# Fitting a nanobody to the endonuclease VapC

The surface this nanobody covers on VapC, a bacterial tRNA(fMet)-specific endonuclease, is a patch of helices and adjoining loops where lysines and other polar residues mix with hydrophobic ones. All structures and binding outcomes here are computed predictions, not measurements.

Target sequence: MVKKCLLDTNICIYFLKGQFDLDEKIETVGIENCFVSEITIAELKYSVEKSLQKEKNRFTLGKFQEKFTILPIFTALDILQ

Starting nanobody: QVQLQESGGGLVQPGGSLRLSCAASGDNFGSYSMGWYRQAPGHQRELVAVKPFALALYYTESVKGRFTISRDNARKMVYLQMNSLKPEDTAVYYCNAEEYGPGDIFDPEYDYWGQGTQVTVSS

Predicted complex (target, then binder):
């Protein structure tokens, strides 16, 4: 049975910073089994728009959004159970 | 801290290829986001390519499909493979390392630069 994982905002930040070998861990779980809430995406978008290199950082977040399934809040709560 | 030194620049004909190398010395190489910038005379330094830790490589639009950044953490090396070179690629190319602090999500606390290597594309 393949487990479904919801990545919280802190894990997403660590992933984006390349910390804790999260790219390898997520690859092992399977990226199709890892989900991100739309609230987390909104928080990350806010941080990008405050950053100095907005174009680079928008690209990075865009690729992150393309990689993961983005869930509405109701669906994210269901997965956590 | 890290010290960076570029090499591999030179004169090349349009359509040709060059491979730039960036040797890093110092500690914590694995914790840096590595990139390449370039600066032509009379222009501001511009981002060319960056290897974010965990995501697809970023390239500025003018070099997509032609340039490839890669990274060898064991040897503390970063490379820029440049193919199908054009005269507009003529510039000094700089290796860059970004160090992020505990509270920073998208802005580095420090960045480090090499001295640059000249790439000239002309017939």
């Amino acid at each position: 049975m393949v487990k479904k994982c919801l990545l919280d905002t802190n894990i997403c930040i660590y992933f984006l910073k390349g910390q804790f070998d999260l790219d390898e861990k997520i690859e092992t779980v399977g990226i199709e089994n890892c989900f991100v809430s739309e609230i987390t995406i909104a928080e990350l978008k806010y941080s990008v728009e405050k950053s100095l290199q907005k174009e680079k950082n928008r690209f990075t977040l865009g690729k992150f959004q393309e990689k993961f399934t983005i869930l509405p809040i109701f669906t994210a709560l269901d997965i956590l159970q | 801290q890290v010290q960076l030194q570029e090499s591999g620049g030179g004169l090349v004909q349009p359509g040709g290829s060059l491979r730039l190398s960036c040797a890093a010395s110092g500690d914590n190489f694995g914790s840096y986001s590595m990139g390449w910038y370039r600066q032509a005379p009379g222009h501001q330094r511009e981002l060319v390519a960056v290897k974010p830790f965990a995501l697809a490589l970023y390239y500025t639009e003018s070099v997509k499909g032609r340039f490839t950044i890669s990274r060898d953490n064991a040897r503390k090396m970063v490379y820029l493979q440049m193919n199908s070179l054009k005269p507009e690629d003529t510039a000094v190319y700089y290796c860059n390392a970004e160090e992020y602090g505990p509270g920073d999500i998208f802005d580095p606390e420090y960045d480090y630069w090499g001295q640059g290597t000249q790439v000239t594309v002309s017939s």

Numbering is sequential along each chain, with no antibody scheme. Each trial makes substitutions in the incumbent, the best binder so far.

## Trial 1

If we put arginine in place of Tyr58 and leucine in place of Pro102, do we lose affinity?

Result: Yes, predicted affinity falls. In CDR2, Tyr58 rests against target Lys56 and Phe59, while Pro102 in CDR3 only grazes target Lys17. Arginine may trade aromatic packing for charge repulsion, but the variant cannot be placed reliably and neither substitution is isolated.

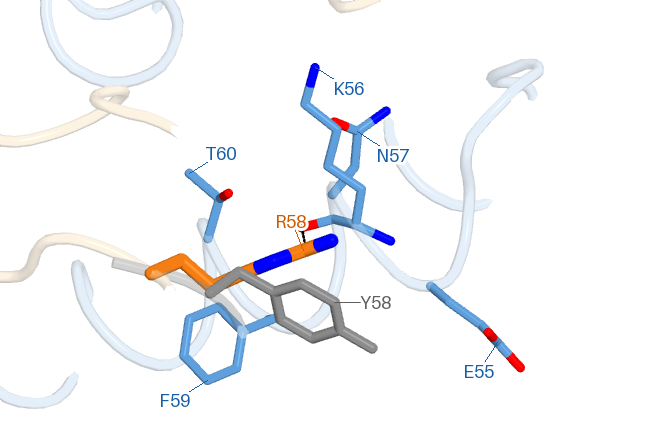
Arginine (new, orange) in place of Tyr58 (old, gray), with target residues including Lys56 and Phe59 in blue. The close-ups each come from a single predicted structure, whose polar contacts are dashed; only those that persist from model to model count as bonds in the text.

## Trial 2

Our budget covers only variants that improve binding. Does proline in place of Phe53 qualify?

Result: It doesn't; predicted binding is flat. This CDR2 position keeps its contact with target Lys17 but loses target Gly18, and binder Leu55 leaves target Lys67. The aromatic ring appears dispensable.

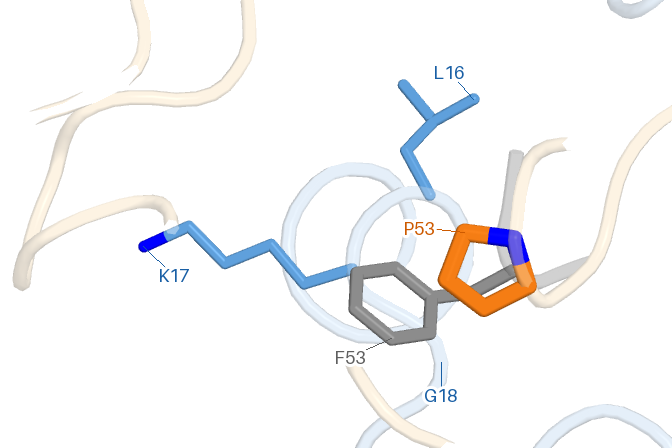
Proline in place of Phe53, with target Leu16, Lys17 and Gly18.

## Trial 3

With glutamate in place of Asp107, how well does the nanobody bind?

Result: Probably about as well as before, by prediction. The longer acid in CDR3 still touches target Ser51 and hydrogen-bonds to the target's Leu52 backbone, though it no longer packs against that leucine. Binder Ile105 exchanges target Ile13 for Leu16, and binder Ala56 gains target Phe59.

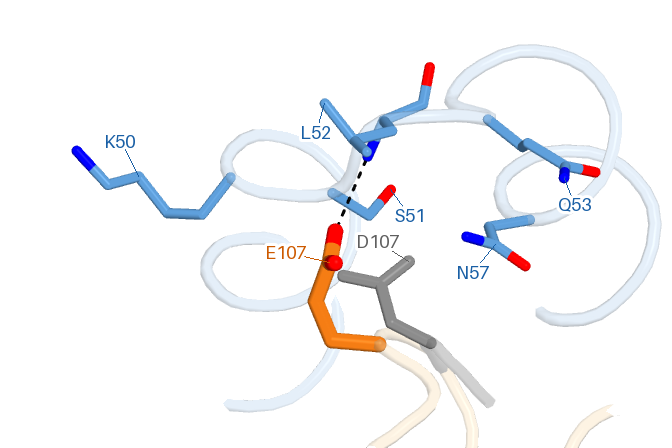
Glutamate in place of Asp107, with target Ser51 and Leu52.

## Trial 4

Does the variant with leucine in place of Phe106 lose affinity?

Result: No, computed affinity is preserved. Phe106 in CDR3 lies against target Ser47, Val48 and Asn57, with a backbone hydrogen bond to Asn57. Leucine may supply enough hydrophobic bulk here, though its placement is uncertain.

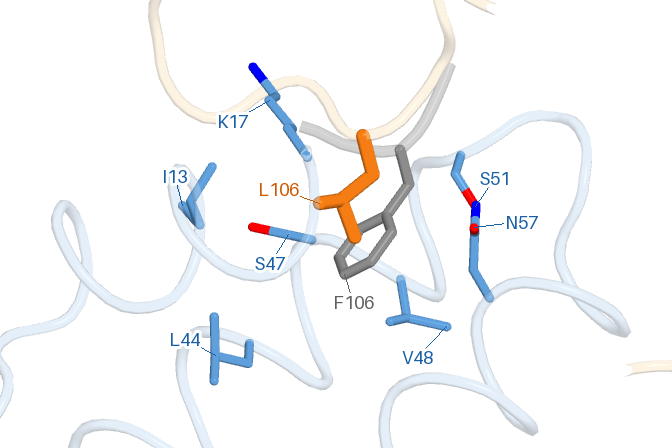
Leucine in place of Phe106, with target Ser47, Val48 and Asn57.

## Trial 5

If we put aspartate in place of Glu98, do we lose affinity?

Result: Yes, modelled affinity falls. Glu98 in CDR3 forms a salt bridge with target Lys56. Aspartate keeps the charge but is one carbon shorter, so reach may matter, although no dependable structure confirms this.

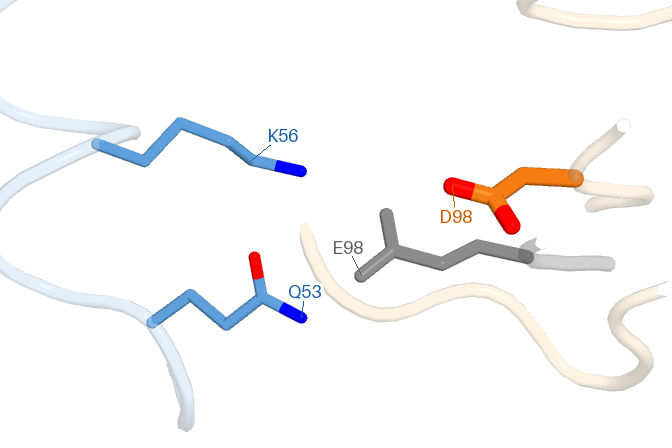
Aspartate in place of Glu98, with target Gln53 and Lys56.

## Trial 6

Does valine in place of Phe106, with leucine in place of Asp107, earn a share of our budget?

Result: It doesn't; predicted binding goes down. The binding geometry is unresolved. Valine may be too small to span target Ser47, Val48 and Asn57, and leucine's side chain cannot hydrogen-bond to target Leu52. Either could be responsible.

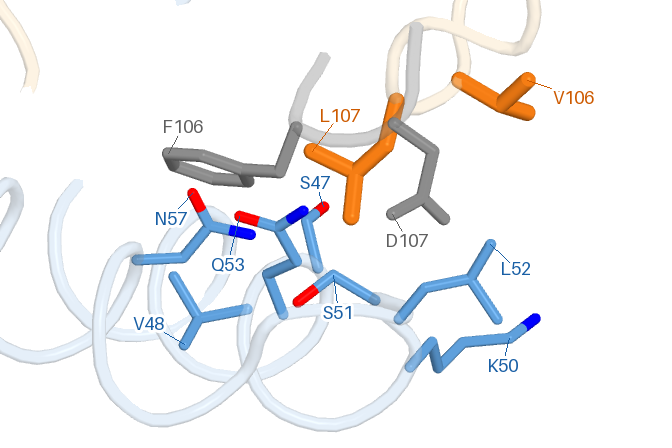
Valine in place of Phe106 and leucine in place of Asp107, laid onto the incumbent's pose, with target Val48, Ser51 and Leu52.

## Trial 7

With glutamine in place of Phe53 and valine in place of Phe106, how well does the nanobody bind?

Result: Less well than before, the prediction suggests. Two rings go, one from target Lys17 and Gly18, the other from around target Val48, and no clear pose emerges. Valine features in a second loss, which casts suspicion on it without isolating it.

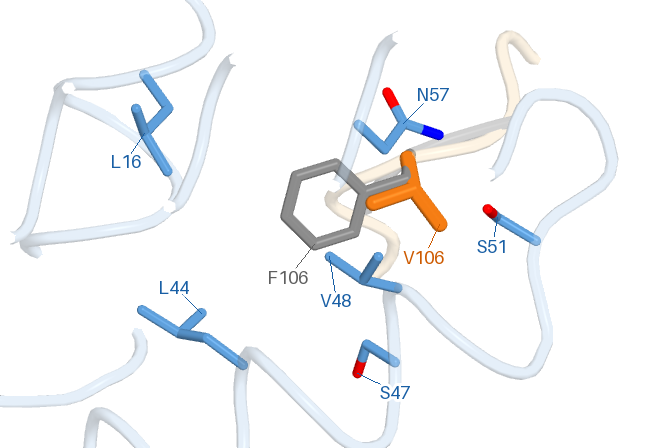
Valine in place of Phe106, with target Ser47, Val48 and Asn57.

## Trial 8

Does the variant with glutamine in place of Glu98 and histidine in place of Asp107 lose affinity?

Result: No, it makes a large predicted gain and becomes the incumbent. Gln98 trades the salt bridge to target Lys56 for a hydrogen bond to target Gln53. His107 moves its hydrogen bond from the target's Leu52 backbone to the Ser47 backbone, and sits against target Ser47 and Ser51.

Elsewhere, binder Tyr100 gains a hydrogen bond to target Lys56, binder Ile105 meets target Leu16, and binder Leu55 leaves target Phe15 and Lys67. Neutral hydrogen-bonding groups may suit the target's serines and glutamine better than acids do, but the credit belongs to the pair.

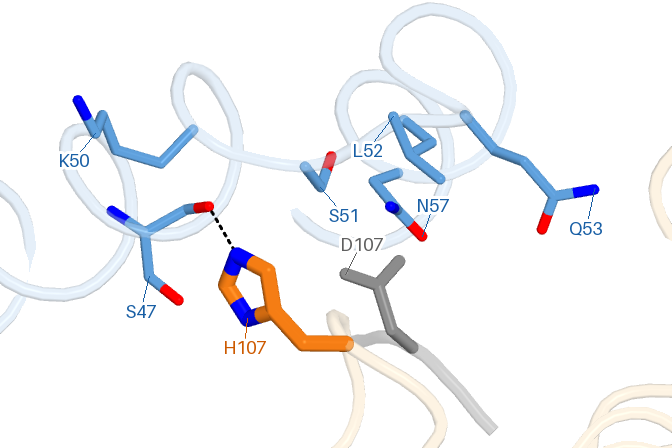
Histidine in place of Asp107, with target Ser47, Ser51 and Leu52.

## Trial 9

If we put phenylalanine in place of Leu55 and arginine in place of Asp104, do we lose affinity?

Result: Yes, predicted affinity falls sharply. Leu55 in CDR2 touches target Leu16, and Asp104 in CDR3 makes a backbone hydrogen bond to target Lys17. Crowding by the ring or positive charge near that lysine could be at fault, but there is no trustworthy pose to check.

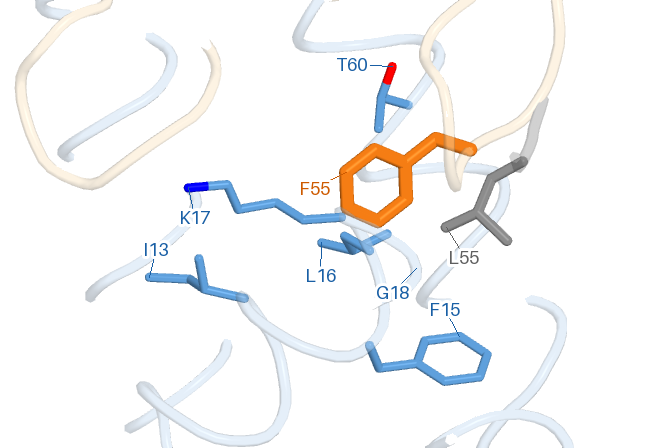
Phenylalanine in place of Leu55, laid onto the incumbent's pose, with target Phe15, Leu16 and Thr60.

## Trial 10

Does isoleucine in place of Leu55, with leucine in place of Phe106, qualify for our budget?

Result: It doesn't; computed binding drops steeply. Packing against target Leu16 and around target Val48 is at stake, and the variant's placement is uncertain. Leucine alone is tolerated in trial 4, which points toward isoleucine's branching, but the incumbent has since changed right beside Phe106.

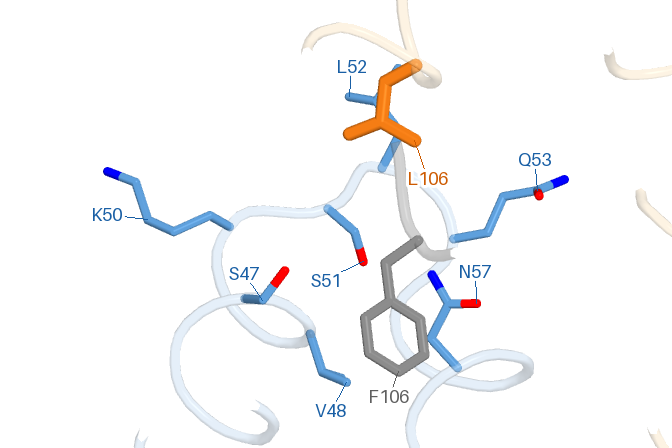
Leucine in place of Phe106, laid onto the incumbent's pose, with target Ser47, Val48 and Asn57.

## Trial 11

With tyrosine in place of Phe106, how well does the nanobody bind?

Result: It is expected to bind far less well. The only addition is a hydroxyl. The site formed by target Ser47, Val48 and Asn57 may offer it neither room nor a partner, an inference made without a reliable structure.

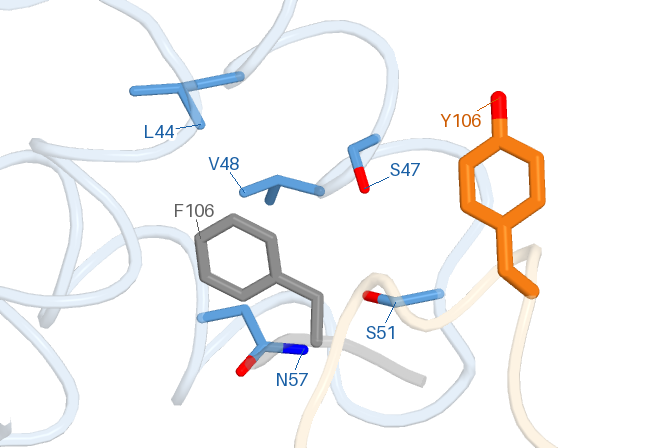
Tyrosine in place of Phe106, laid onto the incumbent's pose, with target Leu44, Val48 and Asn57.

## Trial 12

Does the variant with proline in place of Phe53 and lysine in place of Gly101 lose affinity?

Result: Yes, much predicted affinity is lost. Pro53 only brushes target Lys17, where the ring packs, while Lys101 in CDR3 keeps glycine's backbone hydrogen bond to that residue. These contacts hardly explain the drop. Since proline is tolerated in trial 2, added positive charge or lost glycine flexibility is plausible.

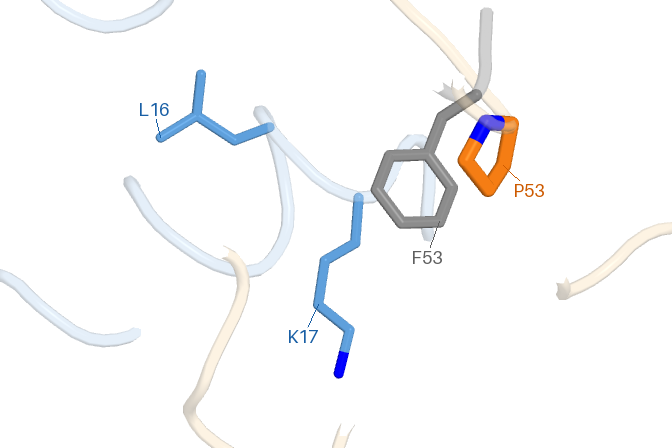
Proline in place of Phe53, with target Leu16 and Lys17.

## Trial 13

If we put tyrosine in place of both Phe53 and Phe106, do we lose affinity?

Result: Yes, modelled affinity falls a long way. The rings facing target Lys17 and Val48 each gain a hydroxyl, and the pose is unresolved. Tyr106 alone causes a large loss in trial 11, so we learn little about Tyr53.

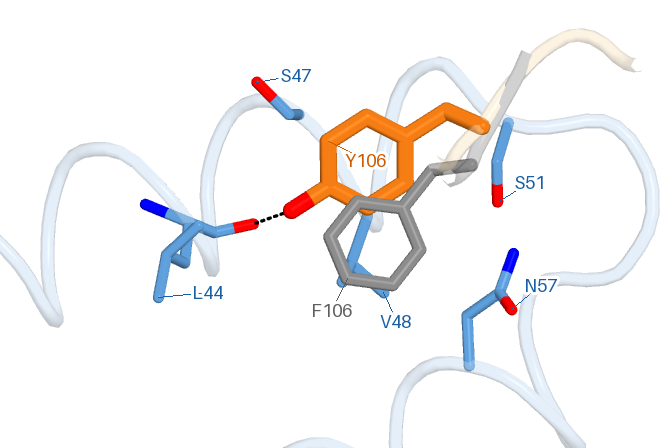
Tyrosine in place of Phe106, with target Ser47, Val48 and Asn57.

## Trial 14

Is glutamine in place of Tyr58, with leucine in place of His107, worth our budget?

Result: It isn't; predicted binding is far weaker. Tyr58 covers target Glu55, Lys56 and Phe59, and His107 hydrogen-bonds to the target's Ser47 backbone. Glutamine lacks the broad ring and leucine the polar atoms. Either could matter, and the model offers no firm placement.

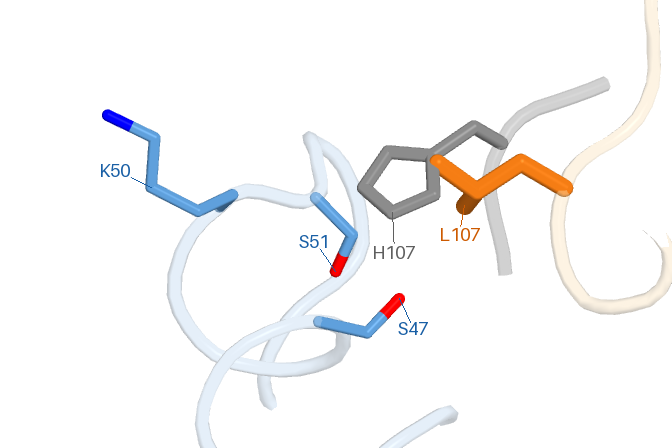
Leucine in place of His107, laid onto the incumbent's pose, with target Ser47, Lys50 and Ser51.

## Trial 15

With asparagine in place of Gly103, how well does the nanobody bind?

Result: Better than before, by prediction, and this variant becomes the incumbent. Gly103 in CDR3 scarcely reaches target Ile13, whereas asparagine hydrogen-bonds to target Tyr14. Adding an amide where there is no side chain probably puts an unused polar partner to work.

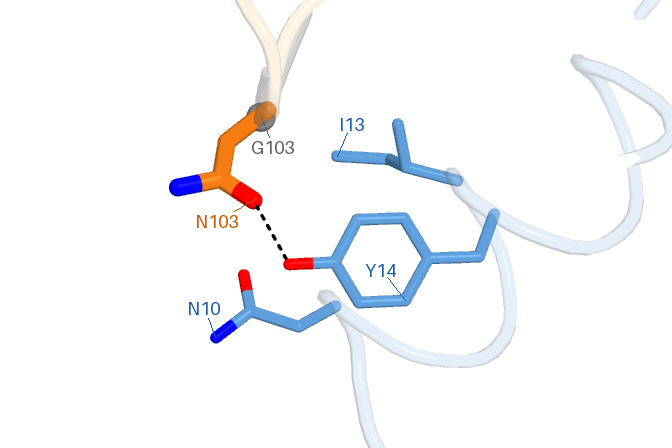
Asparagine in place of Gly103, with target Asn10, Ile13 and Tyr14.

## Trial 16

Does the variant with leucine in place of Phe53 and glutamate in place of Asp104 lose affinity?

Result: No, predicted affinity is preserved, and the incumbent stays. Leu53 only skims target Lys17, and binder Pro102 loses its backbone hydrogen bond there, but Glu104 keeps its own. A backbone contact plausibly tolerates a longer side chain of the same charge.

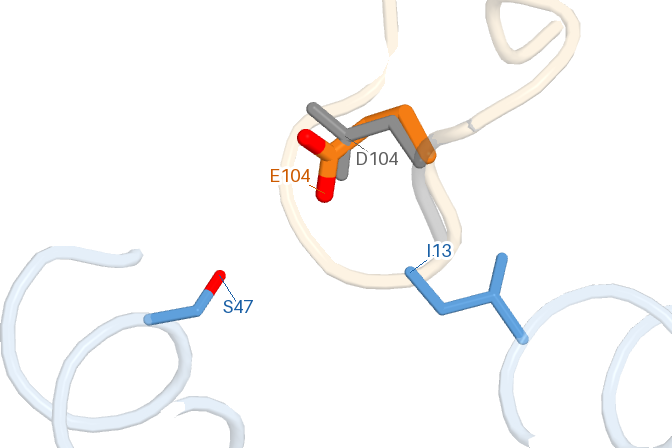
Glutamate in place of Asp104, with target Ile13 and Ser47.

## What this target wants from a binder

The best design comes from trial 15 and carries glutamine in place of Glu98, asparagine in place of Gly103 and histidine in place of Asp107. It is predicted to bind far better than the starting nanobody, with moderate confidence in the modelled interface.

Final nanobody: QVQLQESGGGLVQPGGSLRLSCAASGDNFGSYSMGWYRQAPGHQRELVAVKPFALALYYTESVKGRFTISRDNARKMVYLQMNSLKPEDTAVYYCNAQEYGPNDIFHPEYDYWGQGTQVTVSS

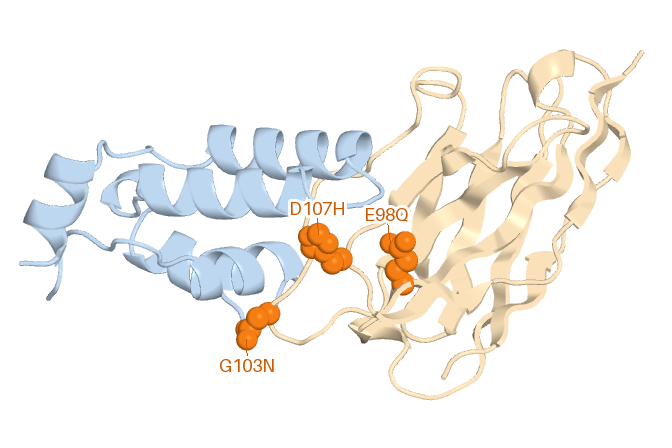
The final complex, with the target pale blue, the binder pale orange and the side chains that differ from the start as orange spheres.

The predictions favor a CDR3 with neutral hydrogen-bonding side chains: Gln98 for target Gln53, Asn103 for target Tyr14 and His107 for target Ser47. The loop's backbone holds target Lys17, while hydrophobic Ile105 and Phe106 meet target Leu16 and Val48, respectively. In CDR2, they favor keeping Leu55 against target Leu16 and aromatic Tyr58 against target Lys56 and Phe59, though both are changed only in paired substitutions. Binder position 53 seems more forgiving.

The clearest things to avoid are tyrosine at binder position 106 and aspartate at 98. More tentatively, the predictions disfavor valine at 106, leucine at 107, and positive charges at 58, 101 or 104, close to the target's lysines.